Student: Which surface of the target, a bacterial transcriptional regulatory protein, does this nanobody cover?

The target sequence is: MTDFMHQVNLDRQDVRILDLLQRDSRISRVHLAEQVNLSASQCYRRLKRLEESGLIARYVTLLNLEKAGFDVCAMVMVSFSKTAANARNRLLQLINDLDEIQECYSASGEYDFVLRVNCTGMRAYSELINKKLLSDTVVAIHSYILMDCLKFSTAVPLQANS

The starting nanobody is: EVQLVESGGGVVQPGGSLRLSCAASGFTIGDSLVYWYRQAAGIERELIASIRSDGKKSYVDSVKGRFTISRDNSENTMYLQMNSLRAEDTGLYYCATFAKEGLSYELVWGQGTLVTVSS

Folding the sequences together gives this model.
């Protein structure tokens, strides 16, 4: 048995590296090393370890969705049929095939799934709901159109444990 | 207010026929996805047929070829023609549609009409 992927030892320098990368992963390795008072080789070894442990899951680019022409962002709550054959899995397969849906969470409470959806406009949103999501797998859909994004951050606060 | 009222249920011998009606108010049936469901004693409601606004119809295998869904937009009414009835078709028959309020859709039902296929 090698590693427990969810048990990663982090010292203060690891936390500083991750804090900087979570805010801007394009920082040069030289600049990163300077900011955390490490040599370039020390910084590289720590970063490689953090990547190989799976703590750094992936690097992605975030787009300005409004500039990309995605004018409608919605949270969509769905209750699936408890009696239609295999409704949960059929609905999930449909969701996985729909590019307008960026996130799907199973949830406790009144609704079964919570979706985050981005569409080019309200007509595209209406077609997504009426022509694609409404089916025998669903008994209710409730939506919120999200207006202004007042805060967005992917950074989480970390504490050293070593 | 979206309302659905089923009618046309009754007692029929095996092999017989019945025609069920679903009168709609508060929405236009021709613009809507509308369903027929049935519920046998001790069992959850099951979908048996649907008709979309474009007129496309769907049936479950157990009724395909025997039941026909249709609508009359001028009367705002949906129908279920049931032929070659069997004992297992006995149950309470409901029509259903999605009611829209703002950005919310919830499935709504009529009160049902009872179909009994006597042996």
């Amino acid at each position: 048995m090698t590693d427990f992927m969810h048990q990663v030892n982090l010292d203060r320098q690891d936390v500083r590296i991750l804090d900087l990368l979570q805010r801007d992963s394009r920082i040069s390795r030289v600049h990163l090393a300077e900011q955390v008072n490490l040599s370039a080789s020390q910084c590289y070894r720590r970063l490689k370890r953090l990547e190989e442990s799976g703590l750094i899951a992936r690097y992605v680019t975030l787009l300005n969705l409004e500039k990309a022409g995605f004018d409608v962002c919605a949270m969509v709550m769905v209750s699936f049929s408890k009696t239609a054959a295999n409704a949960r899995n059929r609905l999930l397969q449909l969701i996985n095939d729909l590019d307008e849906i960026q996130e799907c969470y199973s949830a406790s409470g009144e609704y079964d799934f919570v979706l985050r959806v981005n569409c080019t406009g309200m007509r595209a949103y209406s077609e997504l709901i009426n022509k694609k999501l409404l089916s025998d797998t669903v008994v209710a859909i409730h939506s919120y159109i999200l207006m202004d994004c007042l805060k967005f951050s992917t950074a989480v606060p970390l504490q050293a444990n070593s | 207010e979206v309302q659905l009222v089923e009618s046309g249920g009754g007692v029929v011998q095996p092999g017989g026929s019945l025609r069920l009606s679903c009168a709609a108010s508060g929405f236009t049936i021709g613009d809507s996805l509308v369903y027929w469901y049935r519920q046998a004693a001790g069992i959850e409601r099951e979908l048996i047929a649907s008709i979309r606004s474009d007129g496309k119809k769907s049936y479950v295998d157990s009724v395909k070829g025997r039941f026909t869904i249709s609508r009359d937009n001028s009367e705002n009414t949906m129908y279920l023609q049931m032929n070659s009835l069997r004992a297992e078709d006995t149950g309470l028959y409901y029509c259903a549609t999605f009611a829209k309020e703002g950005l919310s859709y919830e499935l709504v039902w009529g009160q049902g009409t009872l179909v009994t296929v006597s042996s």

Tutor: It covers an exposed strand, the loop leading into it and a neighbouring helix. The nanobody's CDR3 pairs with that strand through backbone hydrogen bonds. All structures and binding effects here are computed predictions, with none measured in a laboratory. Numbering is sequential along each chain, and each candidate edits the best nanobody so far, called the baseline.

Student: The binder's F98, in CDR3, rests against target L134, V138 and V139. Is F to Y at position 98 tolerated without loss of affinity?

Tutor: No, predicted affinity falls sharply. No reliable binding arrangement emerges, so we can only infer that the added hydroxyl fits poorly there.

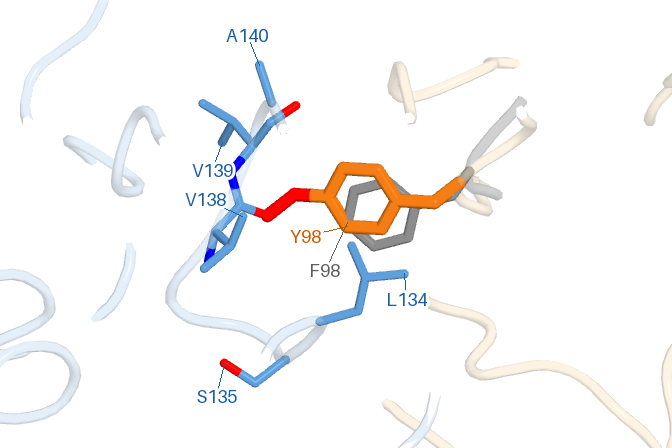
F to Y at position 98, with the old side chain gray, the new one orange, and target residues including L134, V138 and V139 blue. The close-ups each come from a single predicted structure, whose polar contacts are dashed; the text counts only contacts that most of the models share.

Student: At that same nonpolar contact, is the candidate with F to H at position 98 the better binder?

Tutor: Yes, it is predicted far better and becomes the baseline. H98 still touches target L134 and adds a hydrogen bond to the V138 backbone. The smaller ring probably places a polar group where that backbone can use it.

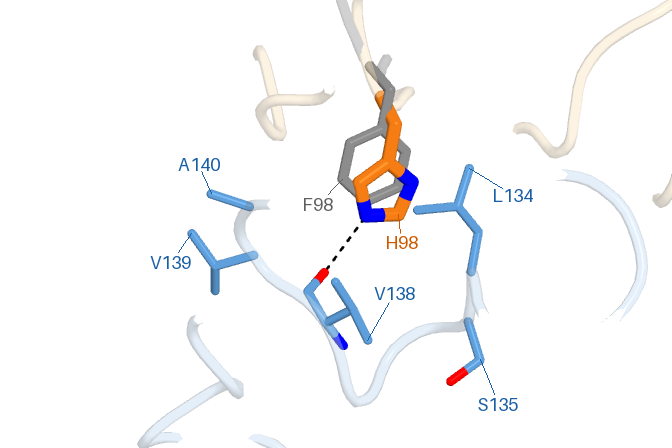
F to H at position 98, beside target L134, V138 and V139.

Student: Binder S104 touches and hydrogen-bonds to target H142. Would S to L at position 104 bind better or worse than the baseline?

Tutor: About the same in the prediction, so serine stays. Leucine lies against H142 without the hydrogen bond, and binder L103 loses one bond to target S143. Neither bond appears essential.

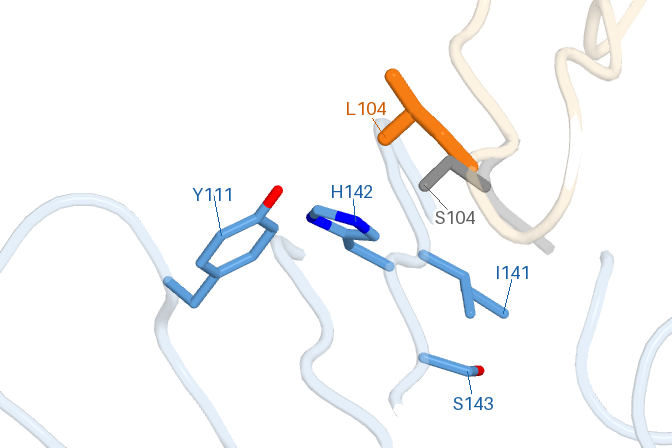
S to L at position 104, near target H142 and S143.

Student: Binder L103 pairs backbones with target S143 and contacts I145. Is L to S at position 103 tolerated?

Tutor: No, predicted affinity drops. Serine hydrogen-bonds to S143 but loses the backbone pairing and the I145 contact. A larger nonpolar side chain probably helps seat this part of CDR3.

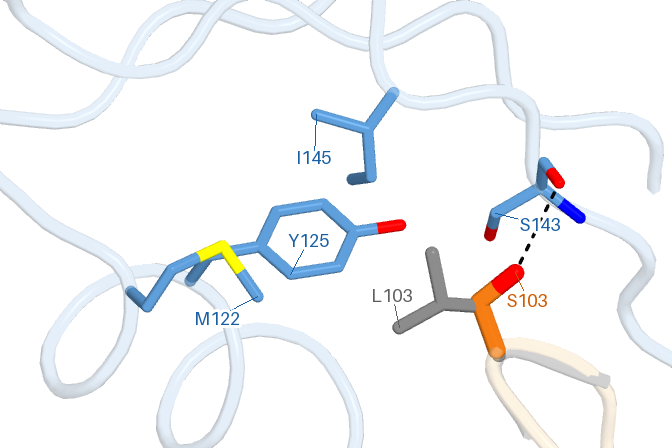
L to S at position 103, near target S143 and I145.

Student: Binder R52, in CDR2, has no persistent target contact. Is R to E at position 52 predicted to make a better binder?

Tutor: No, a comparable one, so arginine stays. Glutamate also makes no lasting contact, which may be why reversing the charge matters little.

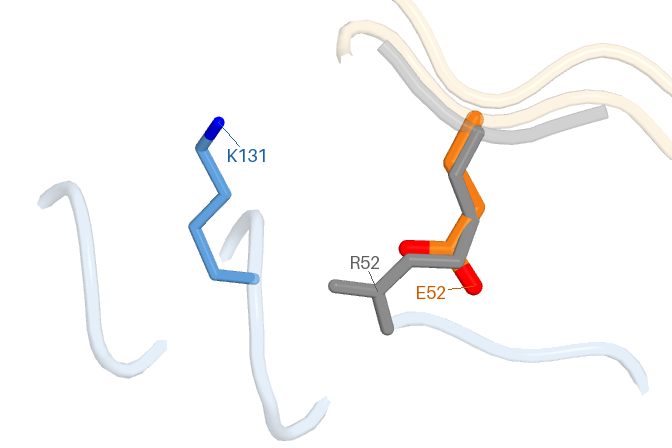
R to E at position 52, shown with target K131.

Student: Binder Y35, in CDR1, lies against target S135 and D136 and hydrogen-bonds to their backbone. Would Y to N at position 35 bind better or worse?

Tutor: Far worse, as modelled. Those contacts vanish, as does one between binder E44 and target T83. Asparagine can form hydrogen bonds but is probably too short to reach the loop.

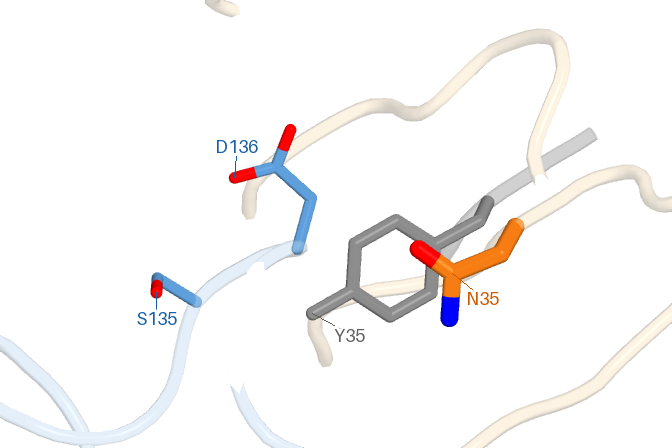
Y to N at position 35, with target S135 and D136.

Student: Back at the leucine touching target S143 and I145, is L to M at position 103 tolerated?

Tutor: Yes, with predicted affinity about unchanged, so leucine stays. Methionine preserves the backbone pairing and both contacts, and also reaches target Y125. It seems to supply the nonpolar bulk that serine lacks.

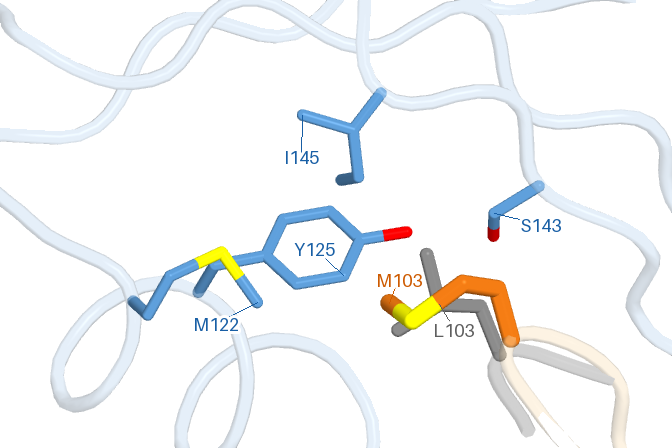
L to M at position 103, near target Y125, S143 and I145.

Student: Binder Y105 contacts target I129, N130, L134 and I141, hydrogen-bonding to N130 and pairing backbones with I141. Does Y to M at position 105 give a better binder?

Tutor: No, it is predicted far worse. Methionine retains the pairing and touches I129 and L134, but loses N130 and the packing against I141. Binder L33 gains contact with target L134, apparently too little to replace the ring and hydroxyl.

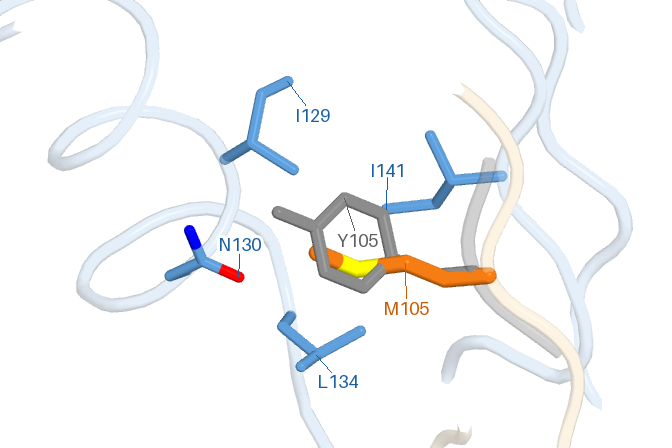
Y to M at position 105, among target I129, N130, L134 and I141.

Student: Returning to the serine bonded to target H142, would S to P at position 104 bind better or worse?

Tutor: Far worse in the prediction, with no dependable placement on the target. Since leucine is tolerated, the likely problem is proline's ring, which restricts the backbone between two strand-pairing residues.

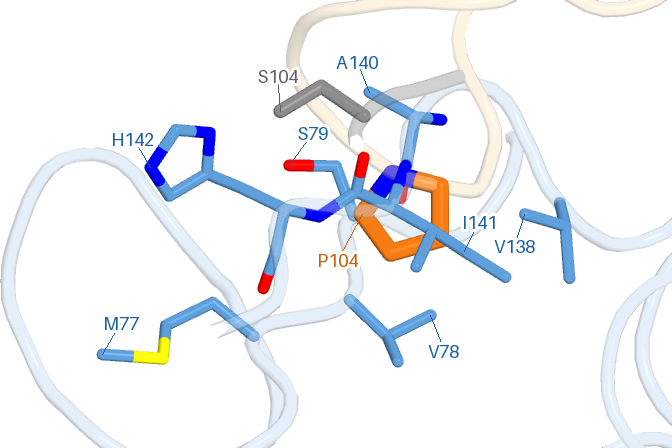
S to P at position 104, overlaid on the baseline's pose near target A140, I141 and H142.

Student: Binder H98 touches target L134 and bonds to the V138 backbone. Is H to I at position 98 tolerated?

Tutor: No, predicted affinity falls steeply, and the bound structure is uncertain. Isoleucine's side chain cannot hydrogen-bond, and its branched shape may fit less well than a flat ring.

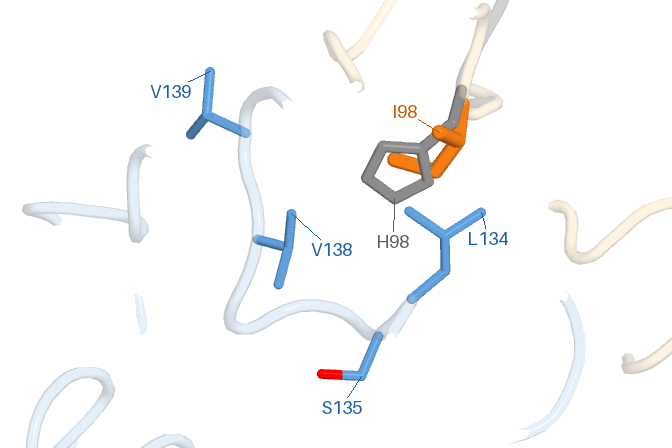
H to I at position 98, overlaid on the baseline's pose beside target L134 and V138.

Student: Binder R52 still lacks a stable partner on the target. Does R to S at position 52 make a better binder?

Tutor: No, it is predicted comparable and is not kept. Serine finds no partner either, and binder L103 loses one hydrogen bond to target S143 at no evident cost.

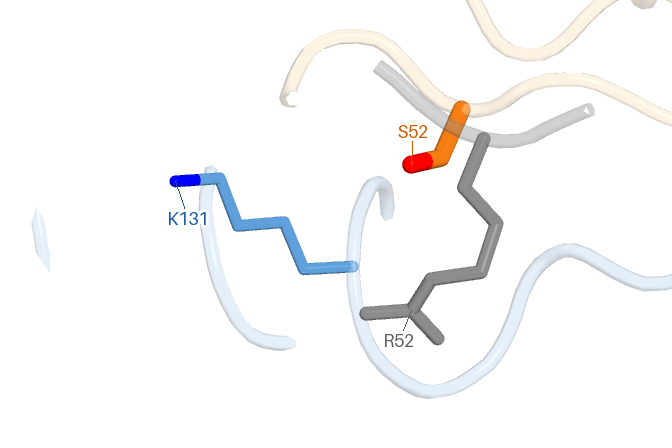
R to S at position 52, shown with target K131.

Student: Binder E106 only grazes target V139 and A140. Would E to G at position 106 bind better or worse?

Tutor: Far worse, as computed, with no convincing complex. Such light contacts do not explain this. Glycine's flexibility may loosen the stretch of CDR3 that pairs with the target strand.

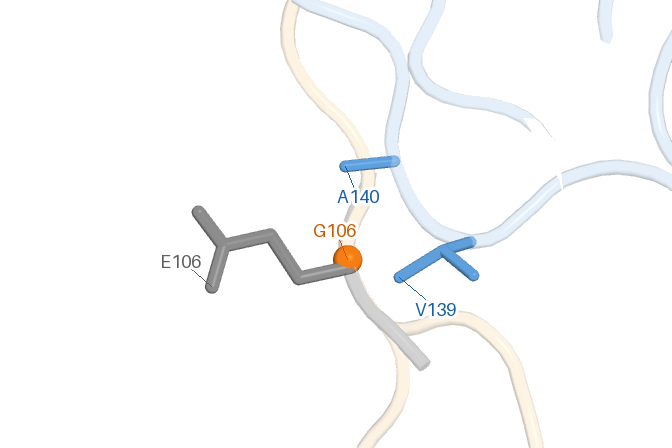
E to G at position 106, beside target V139 and A140.

Student: Binder S53 makes no lasting contact, while L103 meets target S143 and I145. Are S to G at position 53 and L to F at position 103 tolerated together?

Tutor: Yes, predicted affinity even improves, and both enter the baseline. G53 stays off the interface. F103 keeps the backbone pairing and both contacts, loses the additional S143 hydrogen bond, and reaches M122 and Y125 on the target helix. That wider packing plausibly helps, but neither edit is tested alone.

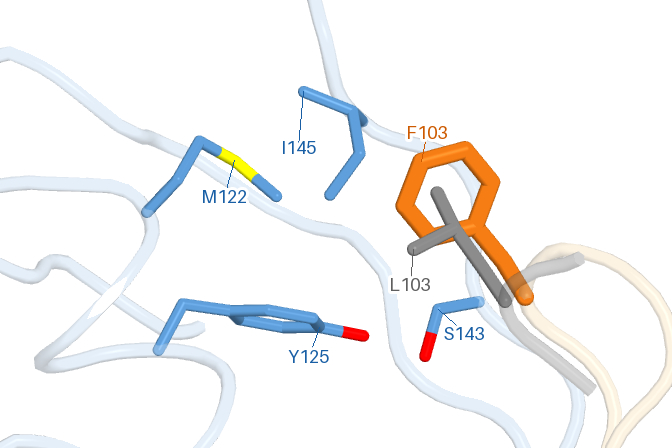
L to F at position 103, among target M122, Y125, S143 and I145.

Student: Binder Y105 still spans target I129, N130, L134 and I141. Does Y to V at position 105 give a better binder?

Tutor: No, it is predicted far worse. Only the L134 contact and I141 backbone pairing survive, and binder Y35 loses its bond to target D136. Valine seems too short to bridge strand and helix.

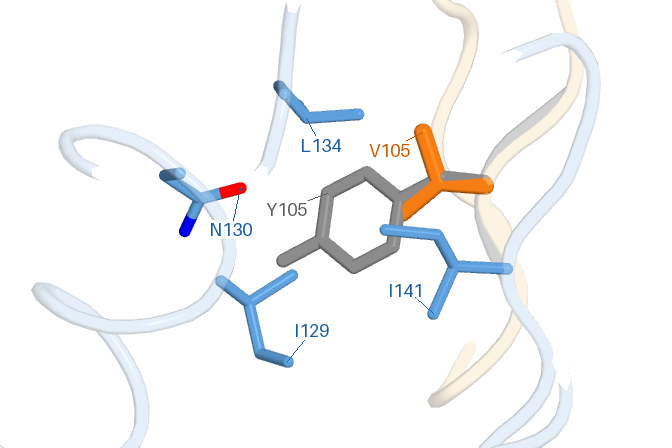
Y to V at position 105, among target I129, N130, L134 and I141.

Student: That tyrosine bonds to target N130, while binder L107 touches and pairs backbones with target V139. Would Y to F at position 105 plus L to Y at position 107 bind better or worse?

Tutor: Far worse by prediction, with no trustworthy structure to inspect. Losing the hydroxyl at 105, adding bulk at 107, or both could be responsible.

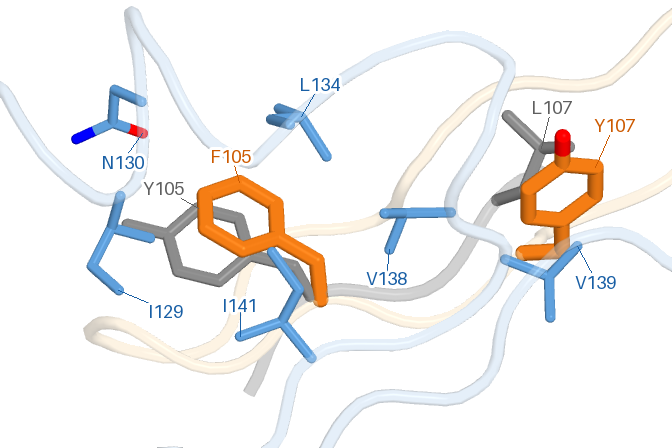
Y to F at position 105 and L to Y at position 107, near target N130, L134 and V139.

Student: In this baseline, binder R52 hydrogen-bonds to the backbone of target N130 and K131, and L107 sits against target V139. Are R to V at position 52 and L to W at position 107 tolerated together?

Tutor: No, the predicted loss is large. V52 loses those bonds, while W107 keeps the V139 contact and pairing. Earlier tolerance at 52 casts suspicion on tryptophan's bulk, but arginine lacks these bonds in that earlier baseline, so either edit may matter.

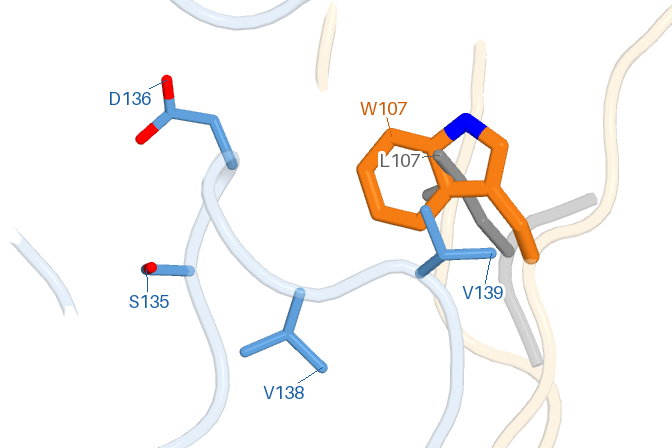
L to W at position 107, near target D136, V138 and V139.

Student: Binder L33, in CDR1, just brushes target L134 and S135. Does L to P at position 33 make a better binder?

Tutor: Yes, it is predicted better and becomes the baseline. Proline settles against L134, although binder E44 leaves target T83 and binder Y105 keeps only its hydrogen bond to N130, without the packing there. Proline may also steady CDR1 in a suitable shape.

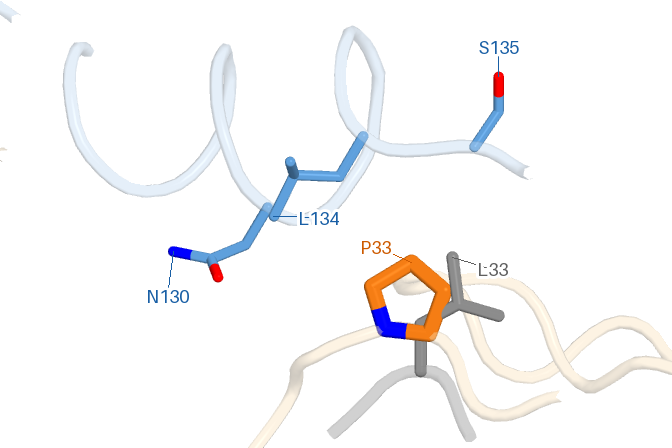
L to P at position 33, beside target L134 and S135.

Student: At the leucine paired with target V139, would L to I at position 107 bind better or worse?

Tutor: Neither, as predicted binding is about the same, so leucine stays. Isoleucine preserves the contact and backbone pairing, suggesting that a similarly sized aliphatic side chain suffices.

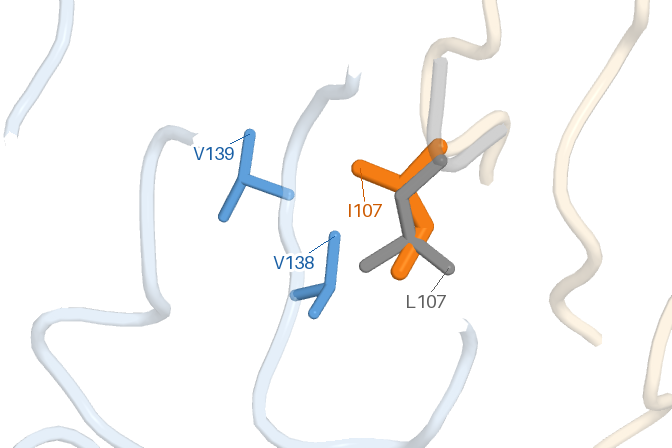
L to I at position 107, beside target V138 and V139.

Student: Which design is best overall?

Tutor: The one carrying L to P at position 33, S to G at position 53, F to H at position 98 and L to F at position 103. It is predicted to bind far better than the start, with a confidently modelled interface.

Its sequence is: EVQLVESGGGVVQPGGSLRLSCAASGFTIGDSPVYWYRQAAGIERELIASIRGDGKKSYVDSVKGRFTISRDNSENTMYLQMNSLRAEDTGLYYCATHAKEGFSYELVWGQGTLVTVSS

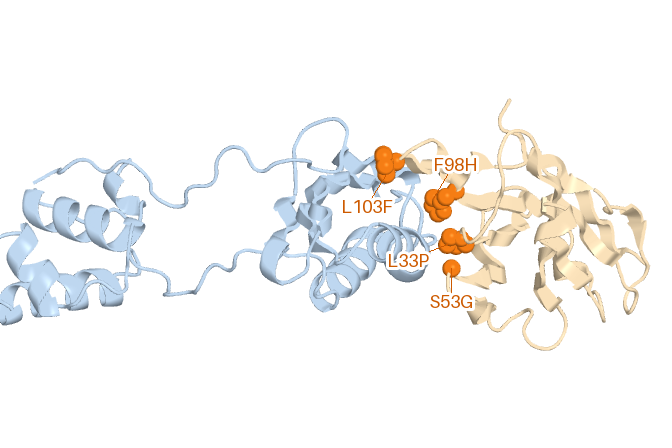
The final complex, with the target pale blue, the binder pale orange and side chains differing from the start as orange spheres.

Student: What does this target want from a binder?

Tutor: The predictions favor a CDR3 whose positions 103, 105 and 107 pair backbones with target S143, I141 and V139. They favor a large nonpolar residue at 103 reaching the helix, tyrosine at 105 to combine packing with a bond to target N130, and leucine or isoleucine at 107. Around the target loop, they favor histidine at 98 for the V138 backbone, tyrosine at 35 for S135 and D136, and proline at 33 against L134.

They disfavor shortening the side chains at 35, 103 or 105, tyrosine or isoleucine at 98, and proline at 104 or glycine at 106 within the paired stretch. Aromatics at 107 are suspect too, though they appear only alongside other edits.